The starting design is a nanobody modelled against a BolA family transcriptional regulator from Pseudomonadota. It rests mainly on one target helix, using all three CDR loops and some of its framework. Every structure and binding outcome here is computed, and none is measured.

The target sequence is: MESNKIEQIIKDGITNCSVKVVDDGFGHYEAEVISDIFKDIGTLDRHKMVFATLGSLVGNEIHALSLKTYTEDEHSN

The starting nanobody, numbered sequentially along its chain, is: EVQLVESGGGVVQPGGSLRLSCAASGSIGSDNLMAWYRQAPGKQRELVALILTDGRTQSADSVKGRFTISRVNAKDTVYLQMNSLRPEDTALYYCYMLEMDGDEAHQYWGQGTLVTVSS

Predicted starting complex, target first:
């Protein structure tokens, strides 16, 4: 699956976010998601929110997904 | 083994309101995300709104200000209050639950409840 399509799916599901997705060509992806909606939300909950945007793609077309989630402040430091 | 059953769908005029309900049963963990998705004919299923166990929510831009998700954890039930409905909101609405087991995401889907917005 193209990384830019994964980026768009996450952007459609997370308000006011910046997303970058890279892959290794074998269904292993790393996604960086930046949004202030994550303020005061713990890492596990942030990851659940991102997984929810992808729905059934996780475990099917996306074999492994590593997540890095930040607020704007966390990312700029 | 979580089972999700939606209800509350129907036919409504533009500008109208509906409230969807989803009851979860089975082996439900104590920490989960619940959500509503929708799928219009010929389109991809899309996330509408989500809610965390602590009550925090997020909604898609297309429904912000019109739809409100809520939950009652003691009943394992999630709701979607849909106001100011538009014809483009016509879709099959699915209840969804996500539980994490370590790094593994366990996803559960309901069968859907149909919402039709039509004059």
């Amino acid at each position: 699956m193209e990384s830019n399509k994964i980026e768009q799916i996450i952007k459609d599901g997370i308000t006011n976010c910046s997303v970058k997705v890279v892959d290794d060509g074998f269904g292993h992806y790393e996604a960086e998601v930046i949004s202030d909606i994550f303020k005061d939300i713990g890492t596990l909950d942030r990851h659940k929110m991102v997984f929810a945007t992808l729905g059934s793609l996780v475990g099917n077309e996306i074999h492994a997904l590593s997540l890095k989630t930040y607020t704007e402040d966390e990312h700029s430091n | 083994e979580v089972q999700l059953v939606e209800s509350g769908g129907g036919v409504v005029q533009p500008g109208g309101s509906l409230r969807l309900s989803c009851a979860a049963s089975g082996s439900i963990g104590s920490d989960n995300l619940m959500a509503w998705y929708r799928q219009a004919p010929g389109k991809q299923r899309e996330l509408v709104a989500l809610i965390l166990t602590d009550g925090r929510t997020q909604s898609a831009d297309s429904v912000k200000g019109r739809f409100t998700i809520s939950r009652v954890n003691a009943k394992d039930t999630v709701y979607l209050q849909m106001n100011s409905l538009r014809p483009e909101d016509t879709a099959l609405y699915y209840c969804y639950m996500l539980e994490m087991d370590g790094d593994e995401a366990h996803q559960y889907w309901g069968q859907g409840t149909l919402v039709t917005v039509s004059s």

The binder's Leu33, Leu50, Leu52, Tyr96, Leu98 and Met100 cover the target's helix from Leu44 to Ala52. Binder Asp31 forms a salt bridge with target Lys48, while binder Asp31 and Asp54 both lie near the like-charged target Asp45. Each design below mutates the best binder so far, called the reference.

Does a design with valine in place of Asp31, glutamine in place of Leu33 and alanine in place of Leu50 outperform the reference? No, it is predicted to underperform badly, and it has no reliable pose. Valine cannot keep the salt bridge to target Lys48, and the other mutations remove leucines that cover target Met49. Any of these could contribute.

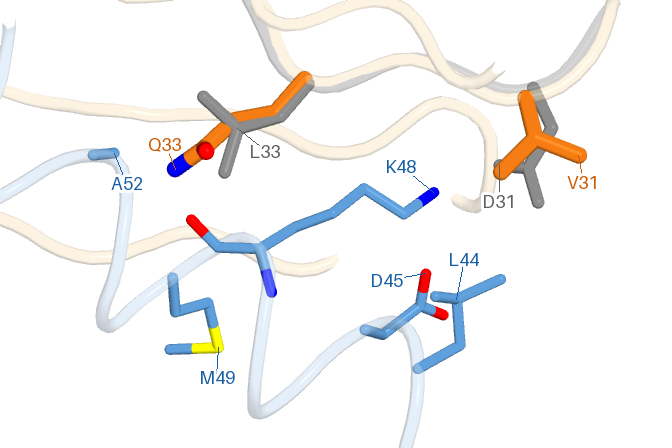
Glutamine in place of Leu33 and valine in place of Asp31 are overlaid on the earlier pose near target Asp45, Lys48, Met49 and Ala52, with old side chains gray, new ones orange and target residues blue. Throughout, dashed lines are the polar contacts of just the one model drawn; the description keeps to bonds found in a majority of the models.

What does valine in place of Leu50 do to affinity? Predicted affinity decreases. This CDR2 leucine lies against target Met49, and with valine the complex no longer models convincingly. Both are hydrophobic, so the shorter valine may simply lack the reach.

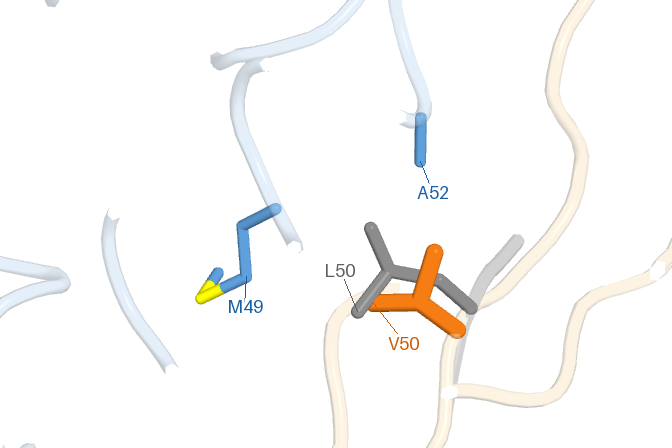
Valine in place of Leu50 is shown with target Met49 and Ala52.

Is binding gained or reduced with histidine in place of Asp31, methionine in place of Arg56, aspartate in place of Ser59 and leucine in place of Tyr96? It is sharply reduced in the prediction, leaving the pose uncertain. The original residues supply the salt bridge to target Lys48, hydrogen bonds to target Lys39, Asp40 and Thr15, and a ring against target Ala52. Their effects cannot be separated here.

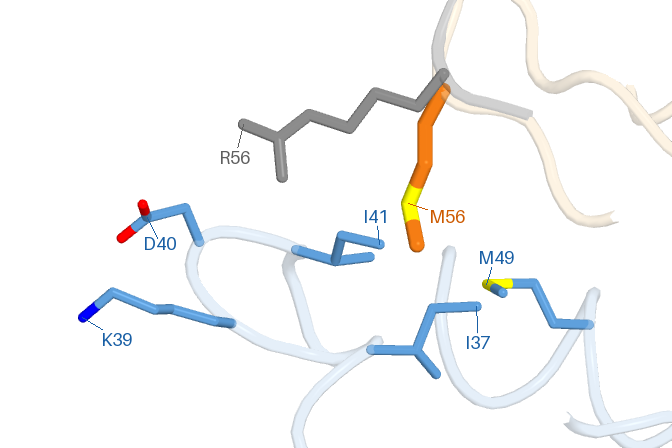
Methionine in place of Arg56 is overlaid on the earlier pose near target Lys39, Asp40 and Ile41.

Is binding better with valine in place of Leu50, proline in place of Ser59, phenylalanine in place of Tyr96 and serine in place of Leu98? No, it is computed to be much worse, with no dependable pose. Val50 is already unfavorable alone. In addition, proline restricts a backbone that bonds to target Thr15, and serine offers little to pack against target Lys48.

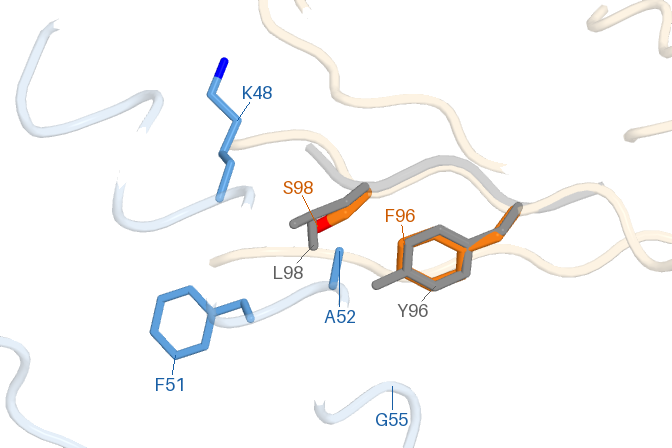
Phenylalanine in place of Tyr96 and serine in place of Leu98 are overlaid on the earlier pose near target Lys48, Phe51 and Ala52.

Does the binder become a weaker or stronger partner with valine in place of Ile28, serine in place of Thr57 and threonine in place of Glu104? Stronger, the prediction suggests, and this becomes the reference. None of these loop positions touches the target consistently, before or after. Binder Gln58 gains contacts with target Ile14 and Thr15, while binder Asp61 loses its hydrogen bond to Thr15. The benefit may be indirect.

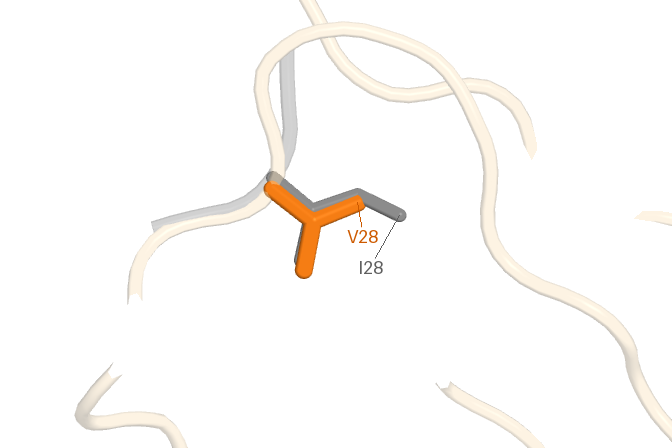
Valine in place of Ile28 is shown with no target residue close enough to draw.

Does a design with tyrosine in place of Asn32, asparagine in place of Leu52 and serine in place of Tyr96 beat the reference? No, it falls far behind in predicted binding, and its placement is unclear. Asn32 only grazes target Lys48, but Leu52 covers target Ile41, Asp45 and Met49. Small polar residues at 52 and 96 probably give up useful packing.

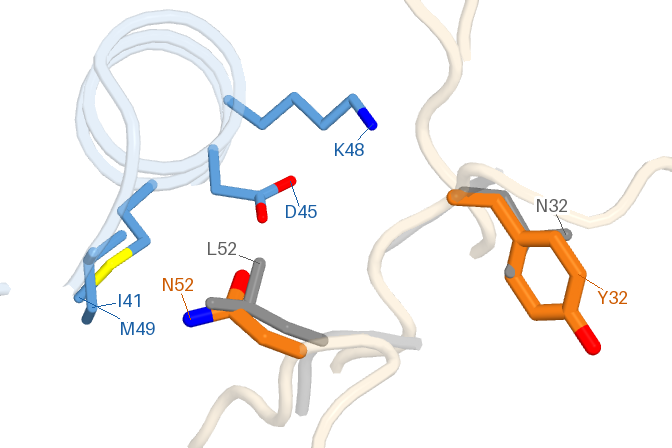
Asparagine in place of Leu52 and tyrosine in place of Asn32 are shown with target Ile41, Asp45, Lys48 and Met49.

How does glutamate in place of Gly102 affect affinity? Computed affinity increases, and the mutation is carried forward. The glycine has no lasting target contact, and the glutamate only brushes target Leu44. However, binder Leu98 and Ala105 now pack against target Phe51, and binder Met100 reaches target His47. Replacing a flexible glycine may help settle CDR3 onto the helix.

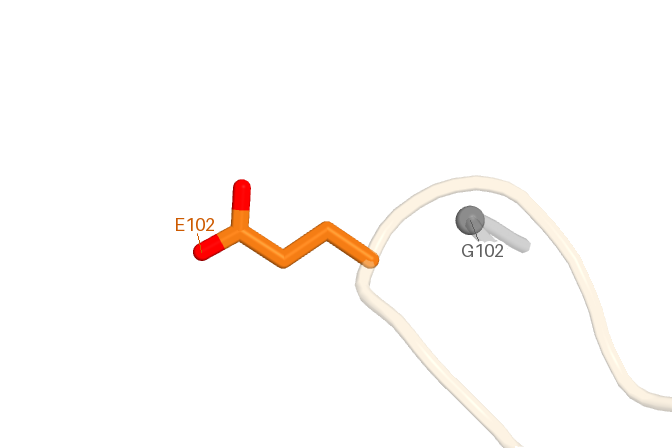
Glutamate in place of Gly102 is shown with no target residue near enough to draw.

Is binding gained or reduced with alanine in place of Leu52? Predicted binding is greatly reduced. The leucine rests on target Asp45 and Met49, whereas the alanine design finds no convincing pose. A methyl group probably leaves too much of this patch uncovered.

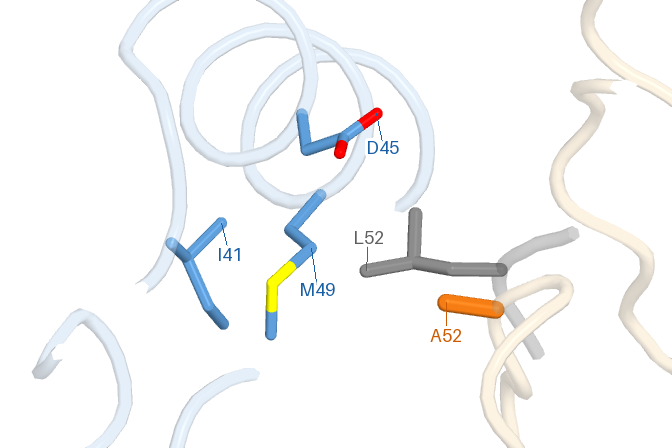
Alanine in place of Leu52 is shown with target Ile41, Asp45 and Met49.

Is binding better with leucine in place of Met100, or not? It is predicted to be worse. Both side chains touch target Leu44, His47, Lys48 and Phe51, but binder Ala105 and Gln107 lose their packing on Phe51, and binder Trp109 loses target Ser56. Flexible, unbranched methionine may let the rest of the loop sit closer.

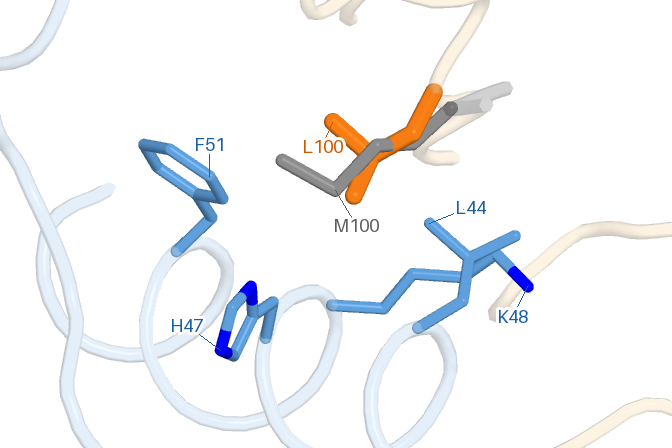
Leucine in place of Met100 is shown with target Leu44, His47, Lys48 and Phe51.

Does phenylalanine in place of Tyr96 make a weaker or stronger partner? Weaker, according to the prediction. The ring keeps target Ala52 but loses target Gly55. Binder Tyr37 also loses its hydrogen bond to the Gly55 backbone, and binder Gln107 and Trp109 lose packing. The tyrosine hydroxyl seems to help organize this edge of the interface.

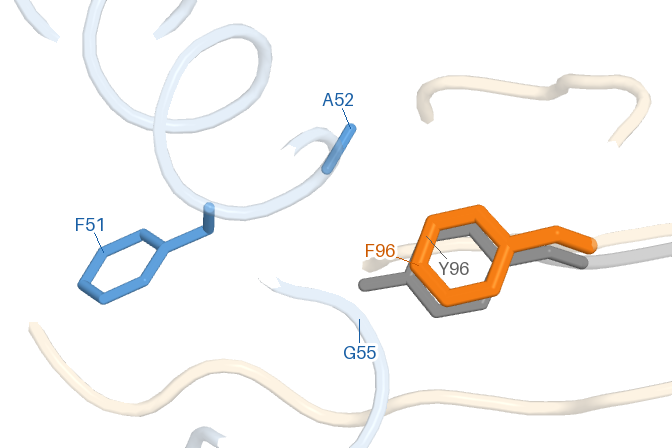
Phenylalanine in place of Tyr96 is shown with target Phe51, Ala52 and Gly55.

Does arginine in place of Tyr96 outperform the reference? No, its computed binding is far poorer. Arginine hydrogen-bonds to the backbone of target Gly55 but leaves target Ala52, which binder Tyr37 now packs against. Binder Tyr37 and Gln107 both lose their own bonds to Gly55. Taken with the phenylalanine result, this suggests the position needs both ring and hydroxyl.

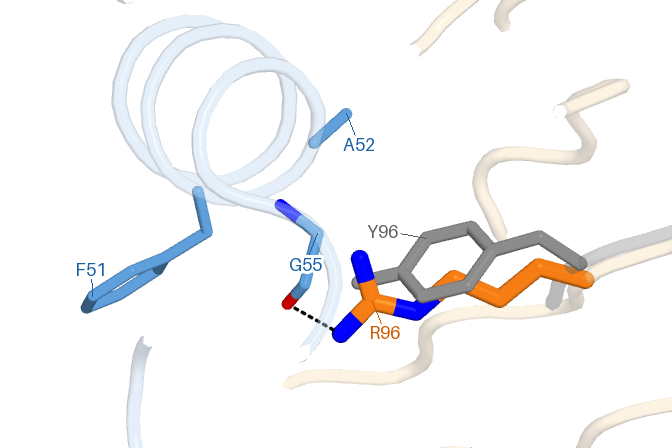
Arginine in place of Tyr96 is shown with target Phe51, Ala52 and Gly55.

What is the effect of lysine in place of Leu52? Predicted affinity drops steeply, and no trustworthy pose emerges. Although leucine's neighbor on the target, Asp45, is acidic, a positive charge apparently cannot replace hydrophobic packing there and on Met49.

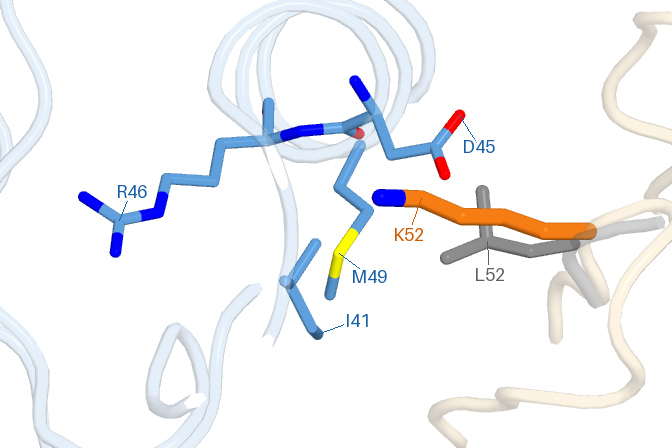
Lysine in place of Leu52 is overlaid on the earlier pose near target Ile41, Asp45, Arg46 and Met49.

Is binding gained or reduced with asparagine in place of Gln58, threonine in place of Ser59, isoleucine in place of Tyr96 and tyrosine in place of Leu98? It is heavily reduced in the model, with the pose unresolved. Gln58 contacts target Gly13, Ile14 and Ile37, while Ser59 only skims target Thr15. Losing the Tyr96 ring and crowding Leu98's place by target Lys48 and Phe51 are plausible causes, though neither is isolated.

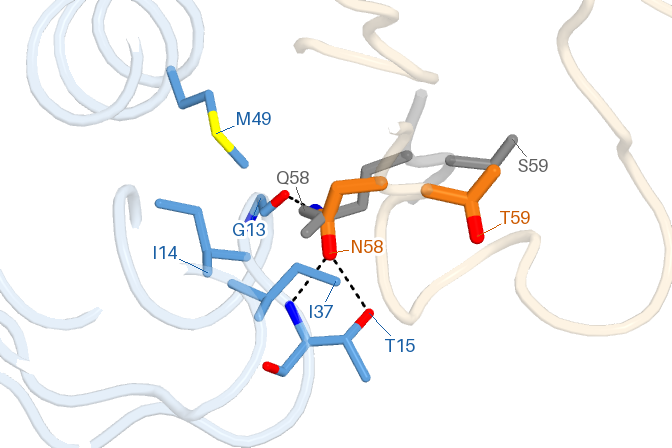
Asparagine in place of Gln58 and threonine in place of Ser59 are shown with target Gly13, Ile14, Thr15 and Ile37.

Is binding better with serine in place of Asp54, alanine in place of Gln58, valine in place of Glu99 and threonine in place of His106? Yes, it is predicted to be better, giving a new reference. Serine removes a negative charge near target Asp45, which may ease repulsion. Alanine gives up glutamine's bond to target Gly13 and only grazes target Ile37 and Met49, while positions 99 and 106 have no steady target contact. Binder Leu52 gains target Lys48 and binder Arg56 bonds to the Ile37 backbone, though binder Lys64 loses target Thr15. No single mutation can take the credit.

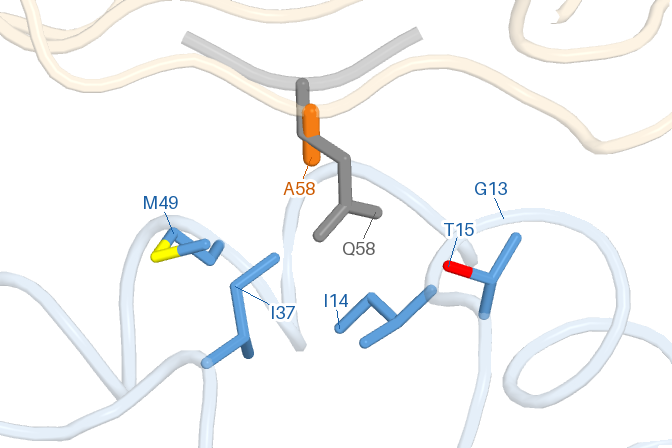
Alanine in place of Gln58 is shown with target Gly13, Ile14, Ile37 and Met49.

Does asparagine in place of Ser59 make a weaker or stronger partner? Apparently neither: predicted binding is about the same, so serine stays. Both small polar residues make only glancing contact with target Gly13 and Thr15.

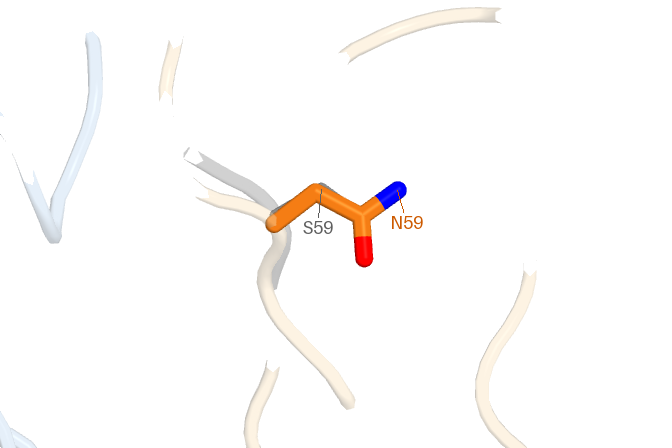
Asparagine in place of Ser59 is shown with no target residue close enough to draw.

Does lysine in place of Leu52 outperform the current reference? No, it again does far worse in the prediction and lacks a reliable pose. Leucine here spans target Ile41, Asp45, Lys48 and Met49. Lysine would put a charge into that packing, close to the like-charged Lys48.

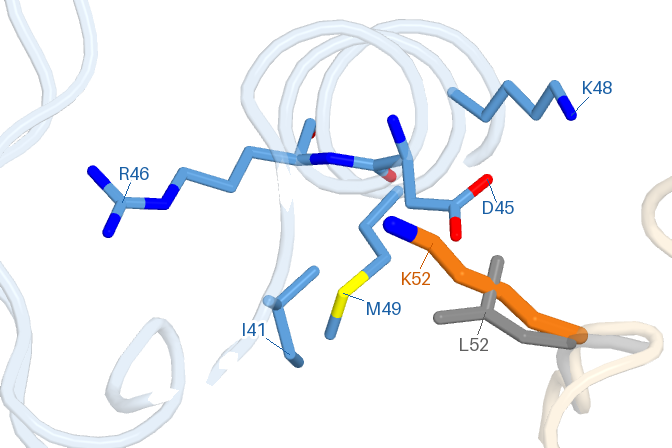
Lysine in place of Leu52 is overlaid on the earlier pose near target Ile41, Asp45, Lys48 and Met49.

The best design carries Val28, Ser54, Ser57, Ala58, Val99, Glu102, Thr104 and Thr106. It is predicted to bind far better than the start, with a confidently modelled interface.

Its sequence is: EVQLVESGGGVVQPGGSLRLSCAASGSVGSDNLMAWYRQAPGKQRELVALILTSGRSASADSVKGRFTISRVNAKDTVYLQMNSLRPEDTALYYCYMLVMDEDTATQYWGQGTLVTVSS

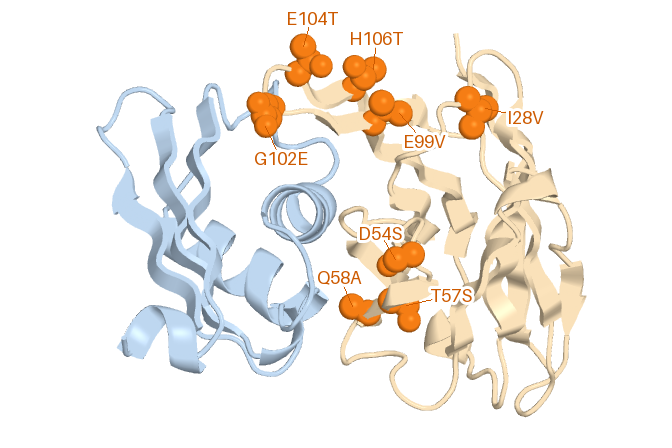
The final complex shows the target in pale blue, the binder in pale orange and the side chains that differ from the start as orange spheres.

For this target, the predictions favor a close hydrophobic fit along the helix: binder leucines at 50 and 52 over target Met49, a flexible Met100 by target His47 and Phe51, and Tyr96, hydroxyl included, by target Ala52. Binder Leu33, Leu98, the Asp31 salt bridge and Arg56's backbone bonds persist too, though none is tested alone. The models disfavor shrinking either CDR2 leucine, placing a positive charge at 52 or 96, and branching at 100. The predicted gains come around this core, from glutamate at 102 and from grouped mutations, one of which removes an acid near target Asp45.